The target is the small ribosomal subunit protein eS4 from Arthropoda, possibly just one domain of it.

Target sequence: MQRLIKVDGEVRTDSNYPAGFMDVITIDNTGEYFRLVYNVKGCFAIHRITAEYKLCKVRRVQVGPKGIPFITTHDGRTIRYPDPLVKVNDTIQLDIATNKIMDFIKFDSGNLWMIIGGCNLGRVGTTINRERYPGSFDIAHVKDALGHLFATRLNNVFIIGKGSKAYISLPRDKGC

Starting minibinder sequence: DRRIIREYLRDYYEIMKEEMPRRRARRYLRRLRRAAARRWREARREGKSAAEALDAVIRALIRLFSEIMREVANQ

Computed backbone of the complex, before any changes:
Amino acid sequence: MQRLIKVDGEVRTDSNYPAGFMDVITIDNTGEYFRLVYNVKGCFAIHRITAEYKLCKVRRVQVGPKGIPFITTHDGRTIRYPDPLVKVNDTIQLDIATNKIMDFIKFDSGNLWMIIGGCNLGRVGTTINRERYPGSFDIAHVKDALGHLFATRLNNVFIIGKGSKAYISLPRDKGC
Amino acid sequence: DRRIIREYLRDYYEIMKEEMPRRRARRYLRRLRRAAARRWREARREGKSAAEALDAVIRALIRLFSEIMREVANQ
Repeated sequence: MQRLIKVDGEVRTDSNYPAGFMDVITIDNTGEYFRLVYNVKGCFAIHRITAEYKLCKVRRVQVGPKGIPFITTHDGRTIRYPDPLVKVNDTIQLDIATNKIMDFIKFDSGNLWMIIGGCNLGRVGTTINRERYPGSFDIAHVKDALGHLFATRLNNVFIIGKGSKAYISLPRDKGC
Repeated sequence: DRRIIREYLRDYYEIMKEEMPRRRARRYLRRLRRAAARRWREARREGKSAAEALDAVIRALIRLFSEIMREVANQ
């Protein structure tokens, strides 16, 4: 029997289609939801979830034709009429079914982050010291939950929670 | 500790590889490595503990890396 897989609510029949970080996978025949996240070793893991939402990092905040404000997310979505306080690099909690913002989290030190690229992939923590440079790149000097200090590109830092409270459940899977 | 410094230098090298040719990134990495060694020796001569010397090295590396990346951004 052929299995139908949805990625963010859209049916995918091509088993080779790559899903990305934070995507929600639904298997039609079982009604189960899974989220793609990194584990502490930096490997993709699927994690069973009960709610159909995803976190999205804001890439751009723009004003469109007729003065309509909108944001563009890390996964290419556009969301019209965002809260005016939502800025680039903030994280929104998106209801996948309605494409509406449920909540948002500011890109600030003290909020829970996960590293989504580079050598330190999958680490989590709350301490960020951002350094801005002229041009198109910023560096974050961060301290993870285990007390390890490291440097990374700002675009590798994905806010996943408010304070120490995660907006997603994190997998315990240690096996990569 | 040498392991912590080495990991920090690796992180910088990975960042630099994205912004410049690999040969140029290696040249800056050698400069950073030398600066780390110099600052470590200096801190230990000042009587700082290993933990204090490590902190001094990390702060020096942050400053030097910032100078390098500003230079790169202006080119």

All the structures and binding changes described here come from computation, and none has been measured.

## Position 18

What happens when the binder's first helix changes from E to K at position 18? E18 has no contacts to assign, because the starting design has no reliable placement on the target.

The predicted effect is negative, and the starting design remains the current lead. The mutant cannot be placed reliably either, so contacts do not explain why reversing this charge is unfavorable.

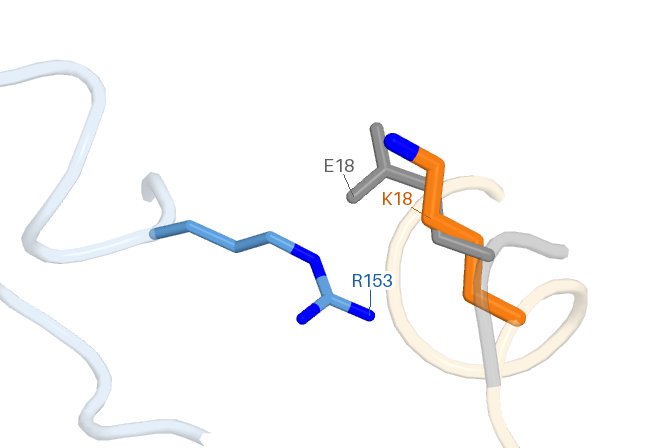
E to K at position 18 near the target's R153, with the old side chain in gray, the new one in orange and target residues in blue. Throughout, dashed lines are the polar contacts of just the one model drawn; some don't hold up in repeat predictions, and the text doesn't count them.

## Position 70

How does the binder fare with R to V at position 70, in its third helix? R70 has no known partner on the target.

This mutation is expected to reduce affinity and is dropped. A long, charged side chain becomes short and hydrophobic, but with the binding mode still uncertain, the cost cannot be traced to a contact.

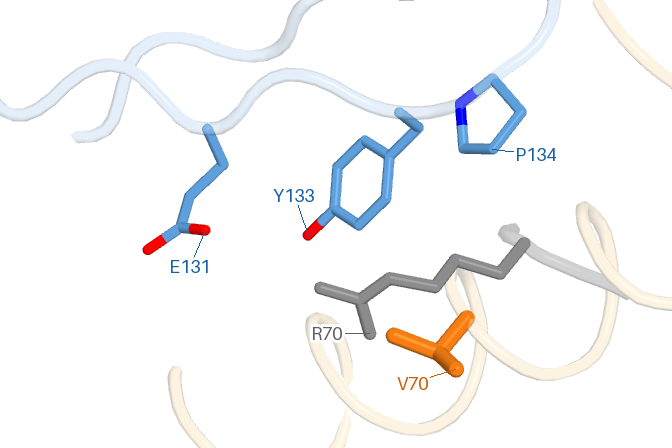
R to V at position 70, with the target's E131, Y133 and P134.

## Position 62

What about I to E at position 62, also in the third helix? Any contacts made by the binder's I62 are still undefined.

Here the predicted effect is negative, so the current lead stays. Again no dependable complex emerges to show why an acid does less well than a hydrophobic residue.

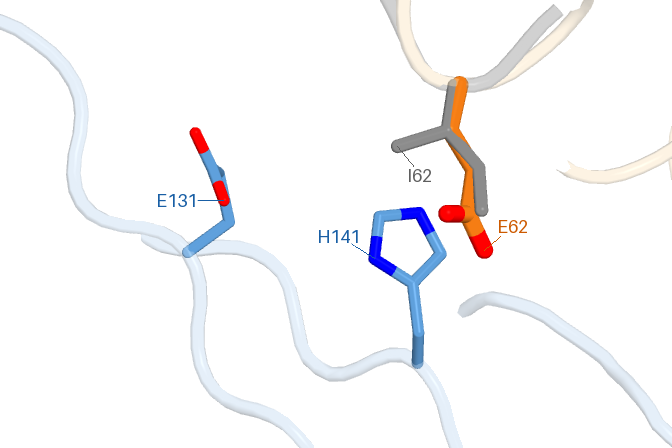
I to E at position 62, with the target's E131 and H141.

## Positions 4, 66 and 70

What comes of combining I to E at position 4, S to N at position 66 and R to H at position 70? The first lies in the binder's first helix and the others in its third, all without established contacts.

Together they are expected to enhance affinity, and this mutant becomes the current lead. It has a defined position on the target. The binder's E4 hydrogen bonds to the backbone of the target's L149. N66 packs against the target's E131 and Y133 and hydrogen bonds to the latter, which H70 also touches. These contacts may anchor both helices, though no single mutation can be credited.

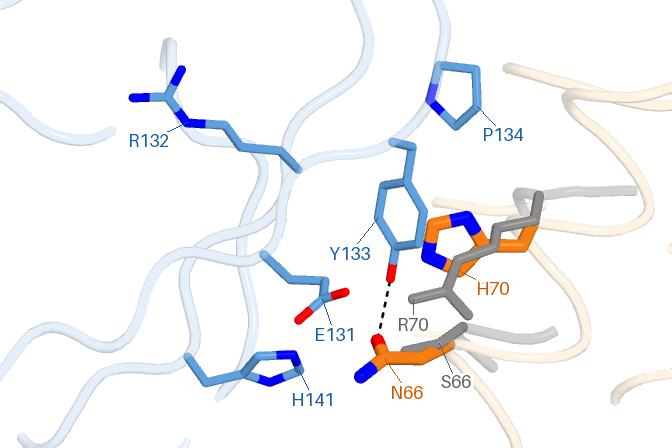
S to N at position 66 and R to H at position 70, with target residues including E131 and Y133.

## Positions 3, 4 and 73

How does the binder respond to R to N at position 3, E to I at position 4 and A to P at position 73? R3 has no lasting target contact, E4 bonds to the backbone of the target's L149, and A73 rests against the target's P134.

The predicted effect is negative, and none of the three is kept. The complex becomes uncertain again. Isoleucine cannot make E4's side-chain hydrogen bond, and proline may distort the end of the third helix, but their shares cannot be separated.

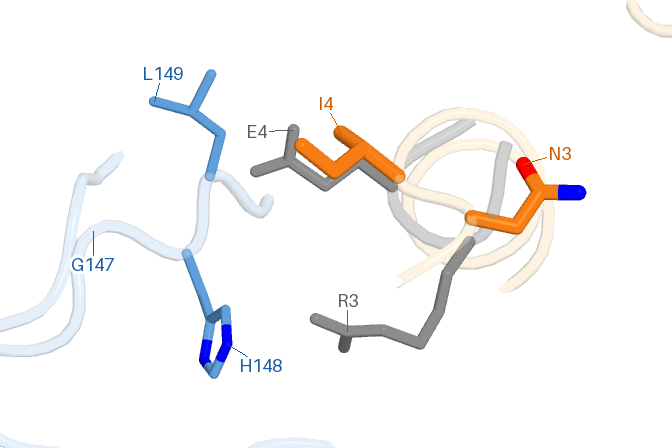
E to I at position 4 and R to N at position 3, with the target's G147, H148 and L149.

## Position 58

What does I to E at position 58 do? In the binder's third helix, I58 lies against the target's L149.

The mutation is expected to enhance affinity and joins the current lead. E58 still packs against that leucine, presumably through its carbon stem, and the binder's Y12 gains a hydrogen bond to the target's H141. A small shift of the helices may be responsible, though the contact at position 58 does not itself explain the gain.

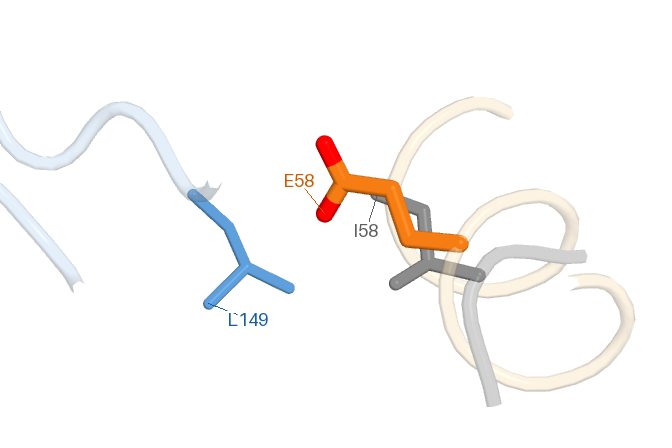
I to E at position 58, with the target's L149.

## Position 51

Does A to R at position 51 make a difference? The binder's A51, in the third helix, has no persistent contact with the target.

The predicted effect is neutral, and the current lead keeps its alanine. R51 finds no steady partner either, so the position probably lies outside the interface.

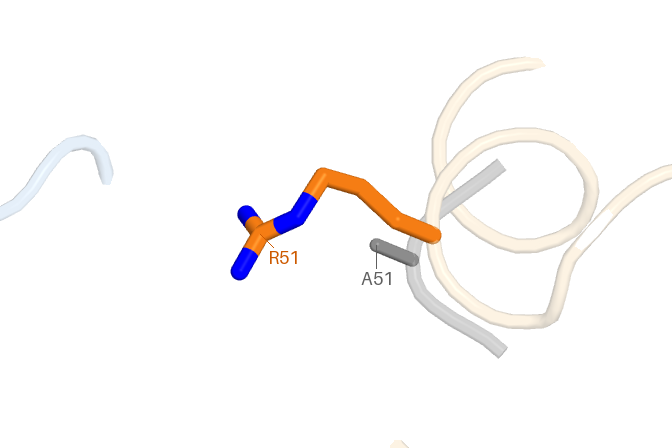
A to R at position 51, with no target residue close enough to be drawn.

## Position 69

What follows from M to Y at position 69? From the third helix, the binder's M69 packs against the target's aromatic loop residues Y133 and F137.

Affinity is expected to fall, so methionine stays. Y69 still touches the target's F137, but trades Y133 for packing and a backbone hydrogen bond at G135. The binder's I15 and F65 gain contacts with the target's R153 and F137, respectively, while N66 loses its packing on the target's E131 and H70 its packing on Y133. The rigid ring seems to unsettle a region that flexible methionine fits.

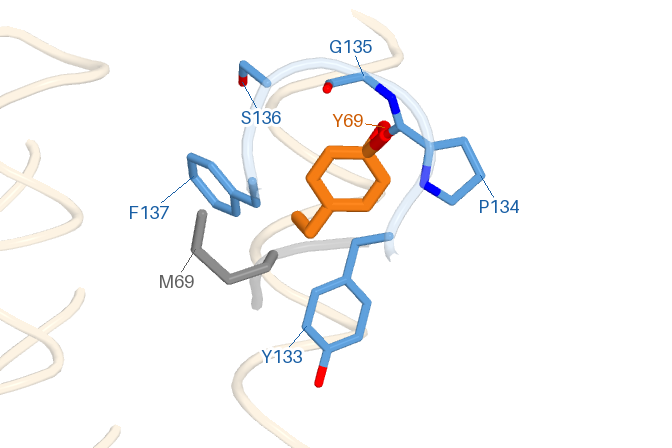
M to Y at position 69, with target residues including Y133, G135 and F137.

## Positions 11, 18 and 69

What if D to G at position 11, E to D at position 18 and M to F at position 69 come together? The binder's D11 hydrogen bonds to the target's N120 and packs on A151. E18 forms a salt bridge with the target's R153, and M69 touches the target's Y133 and F137.

The predicted effect is strongly negative, and the mutant is set aside. It has no reliable binding mode. Glycine removes a bonding side chain and destabilizes helices, aspartate shortens the reach to the arginine, and phenylalanine puts another ring at position 69. Any of these could contribute.

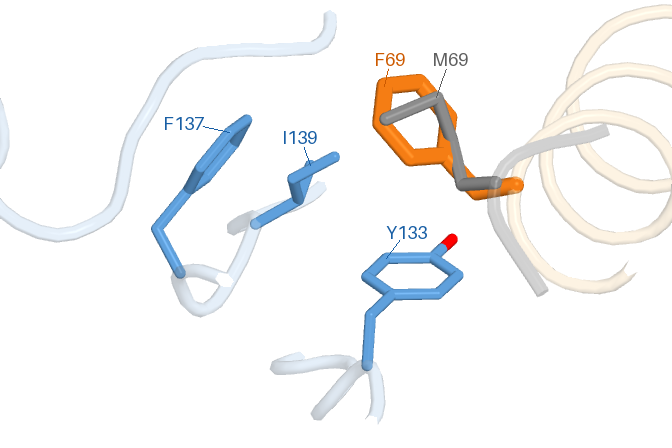
M to F at position 69, with the target's Y133, F137 and I139.

## Position 8

How does Y to I at position 8 play out? In the first helix, the binder's Y8 lies against the target's strand residues L149 and F150.

This is expected to enhance affinity greatly, and I8 enters the current lead. It touches only the target's L149, but new contacts appear along the third helix: I62 with the target's L149, M69 with I139, and H70 with E131 through a hydrogen bond. A more compact hydrophobic side chain probably lets both helices settle closer to the target.

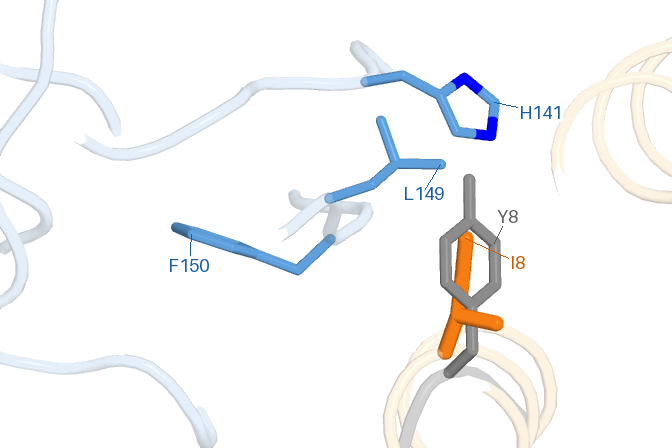
Y to I at position 8, with the target's H141, L149 and F150.

## Positions 12, 18 and 70

What results from Y to N at position 12, E to D at position 18 and H to V at position 70? The binder's Y12 packs on the target's H141 and A151 and hydrogen bonds to the histidine. E18 pairs with the target's R153, while H70 bonds to the target's E131 and leans on Y133.

A large reduction in affinity is expected, leaving the current lead in place. No trustworthy complex is found. All three replacements are smaller, and valine cannot hydrogen bond through its side chain, so several anchors may weaken at once.

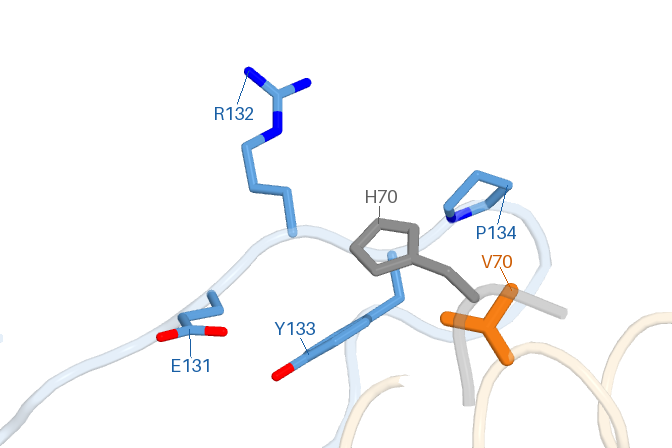
H to V at position 70, with target residues including E131 and Y133.

## Position 70 again

What about H to R at position 70 by itself? The binder's H70 hydrogen bonds to the target's E131 and packs on Y133.

Little change in affinity is expected, and H70 is retained. R70 forms a salt bridge with the same glutamate and keeps the tyrosine contact. Either residue apparently supplies both a polar partner and a surface for packing, which also cautions against crediting histidine for the earlier triple mutant's gain.

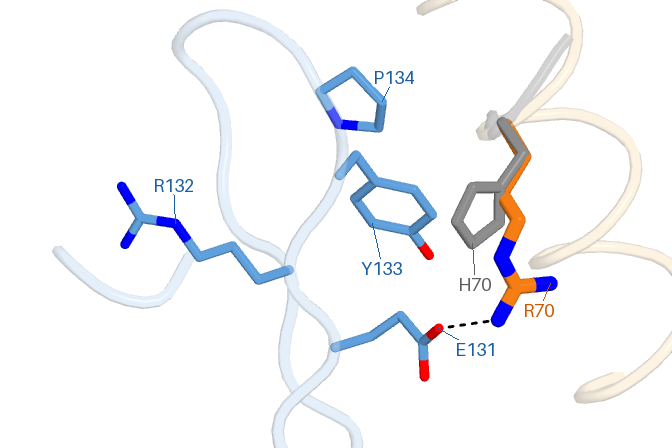
H to R at position 70, with target residues including E131 and Y133.

## Position 74

Does N to Q at position 74 matter? Near the end of the third helix, the binder's N74 only grazes the target's P134.

The predicted effect is negligible, so the current lead stands. Q74 makes the same faint contact, suggesting that a longer amide gains nothing at this edge.

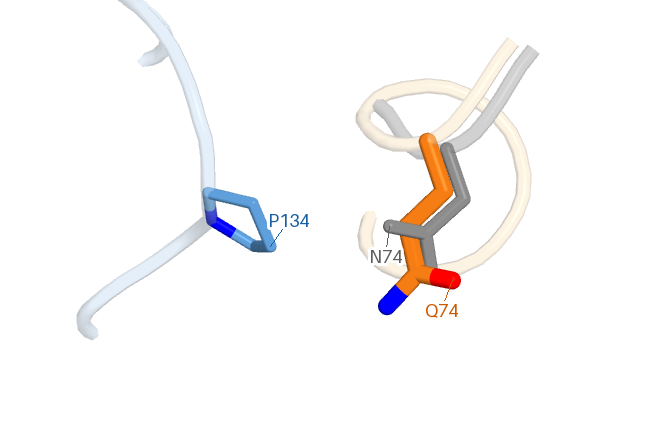
N to Q at position 74, with the target's P134.

## Position 8 again

What happens with I to E at position 8? The binder's I8 sits against the target's L149.

The predicted effect is strongly negative, and isoleucine stays. E8 hardly reaches that leucine, and the binder's V72 loses contact with the target's F137. A charge is likely a poor match for this hydrophobic spot. Together with the tyrosine result, this suggests that both size and nonpolar character matter here.

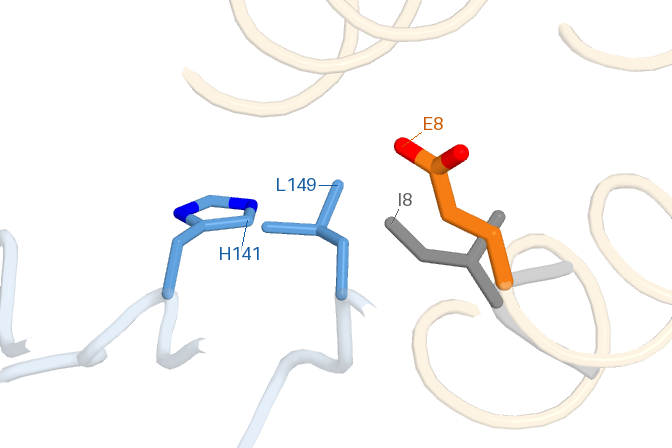
I to E at position 8, with the target's H141 and L149.

## Position 11

What does D to P at position 11 bring? From the first helix, the binder's D11 hydrogen bonds to the target's N120 and to the backbone of A151, against which it also packs.

The mutation is expected to reduce affinity sharply and is not kept. P11 touches the target's C119 instead. The binder's I8 loses the target's L149, while R10 and Y12 lose their hydrogen bonds to the target's N120 and H141. New bonds from the binder's E14 to the target's C119 backbone and from N66 to H141 do not compensate. Proline cannot make aspartate's bonds and probably also bends the helix.

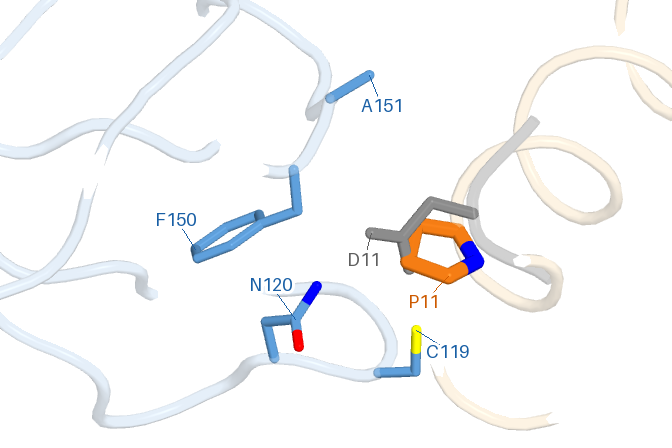
D to P at position 11, with the target's C119, N120, F150 and A151.

## Positions 10, 12 and 62

How do R to Q at position 10, Y to R at position 12 and I to V at position 62 act together? The binder's R10 touches the target's C119 and bonds to N120. Y12 packs on the target's A151 and H141, bonding to the latter, and I62 rests on the target's H141 and L149.

Their predicted effect is strongly negative, so all are discarded. The mutant cannot be placed with confidence. Two shortened side chains and a charge in place of a ring may loosen the fit, but the cause cannot be narrowed to one.

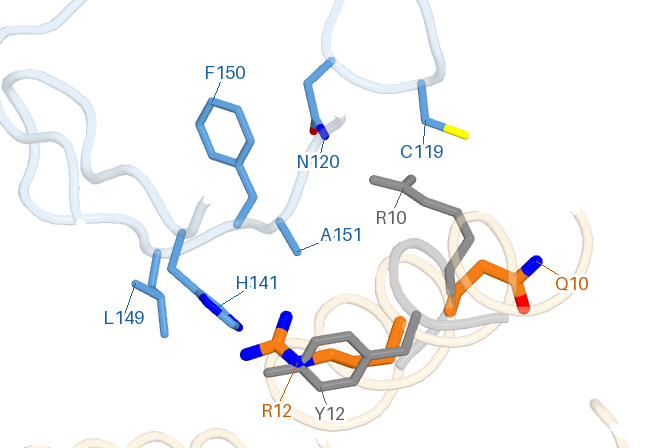
Y to R at position 12 and R to Q at position 10, laid onto the current lead's pose, with target residues including C119, N120, H141 and A151.

## Position 62 again

What is the effect of I to A at position 62? The binder's I62 spans the target's H141 and L149.

Affinity is expected to drop, and the current lead is unchanged. A62 keeps the histidine contact but loses the leucine, and a new hydrogen bond from the binder's E4 to the target's H148 does not make up for it. The site appears to need hydrophobic bulk, which would also fit the earlier result with glutamate.

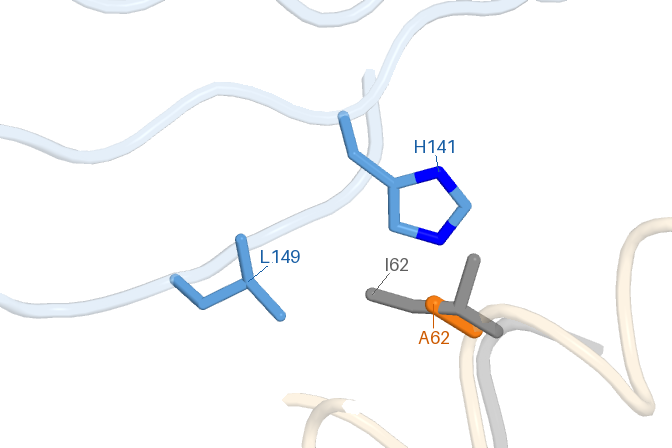
I to A at position 62, with the target's H141 and L149.

## Position 74 again

What changes with N to D at position 74? The binder's N74 just brushes the target's P134.

The predicted effect is neutral, and N74 remains. D74 has equally little contact, so this position is probably too peripheral for the charge to matter.

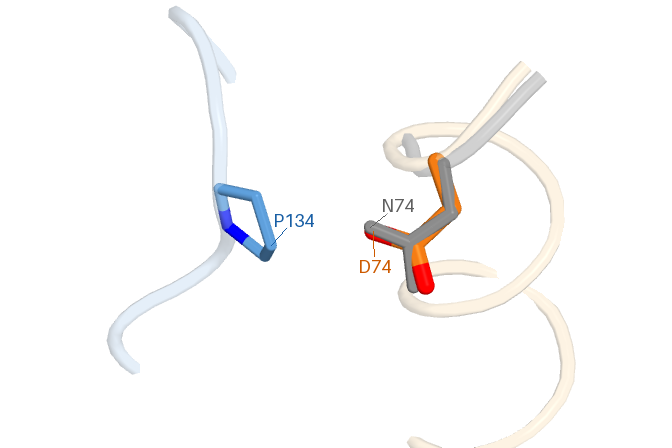
N to D at position 74, with the target's P134.

## The overall best design

The best design is the lead established by Y to I at position 8. It also carries I to E at positions 4 and 58, S to N at position 66 and R to H at position 70. Its modelled interface is confident, and it is expected to bind far more strongly than the starting design.

Its sequence: DRREIREILRDYYEIMKEEMPRRRARRYLRRLRRAAARRWREARREGKSAAEALDAVERALIRLFNEIMHEVANQ

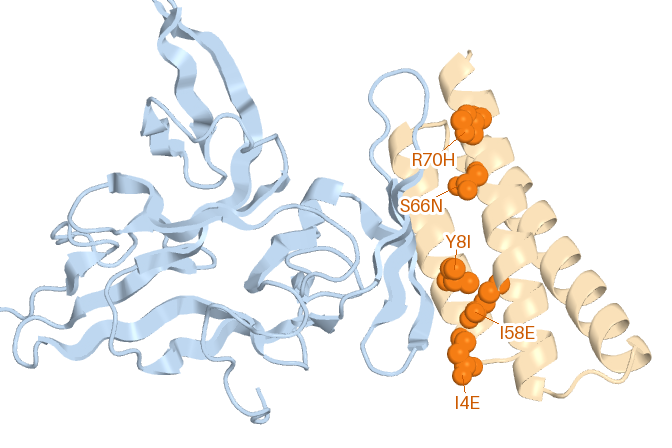
The whole final complex, with the target in pale blue, the binder in pale orange and side chains that differ from the start as orange spheres.

## What this target wants

The predictions favor two helices laid across the target's strands and neighboring loops. At the hydrophobic center, the binder's I8 and I62 suit the target's L149, with E58 tolerated alongside. The binder's I15, F65 and M69 cover the target's I139, while M69, V72 and A73 meet the target's F137.

Polar contacts surround this packing. The binder's R10 and D11 bond to the target's N120, and Y12 to the target's H141. Acids at binder positions 7, 18 and 19 pair with the target's R123 and R153. The binder's N66 and either H or R at position 70 engage the target's E131 and Y133. Several of these residues are never varied alone, so their individual importance is inferred from the model.

The predictions disfavor tyrosine or glutamate at binder position 8, proline at 11, lysine at 18, alanine or glutamate at 62, tyrosine at 69 and valine at 70. Positions 51 and 74 appear indifferent to the replacements tried.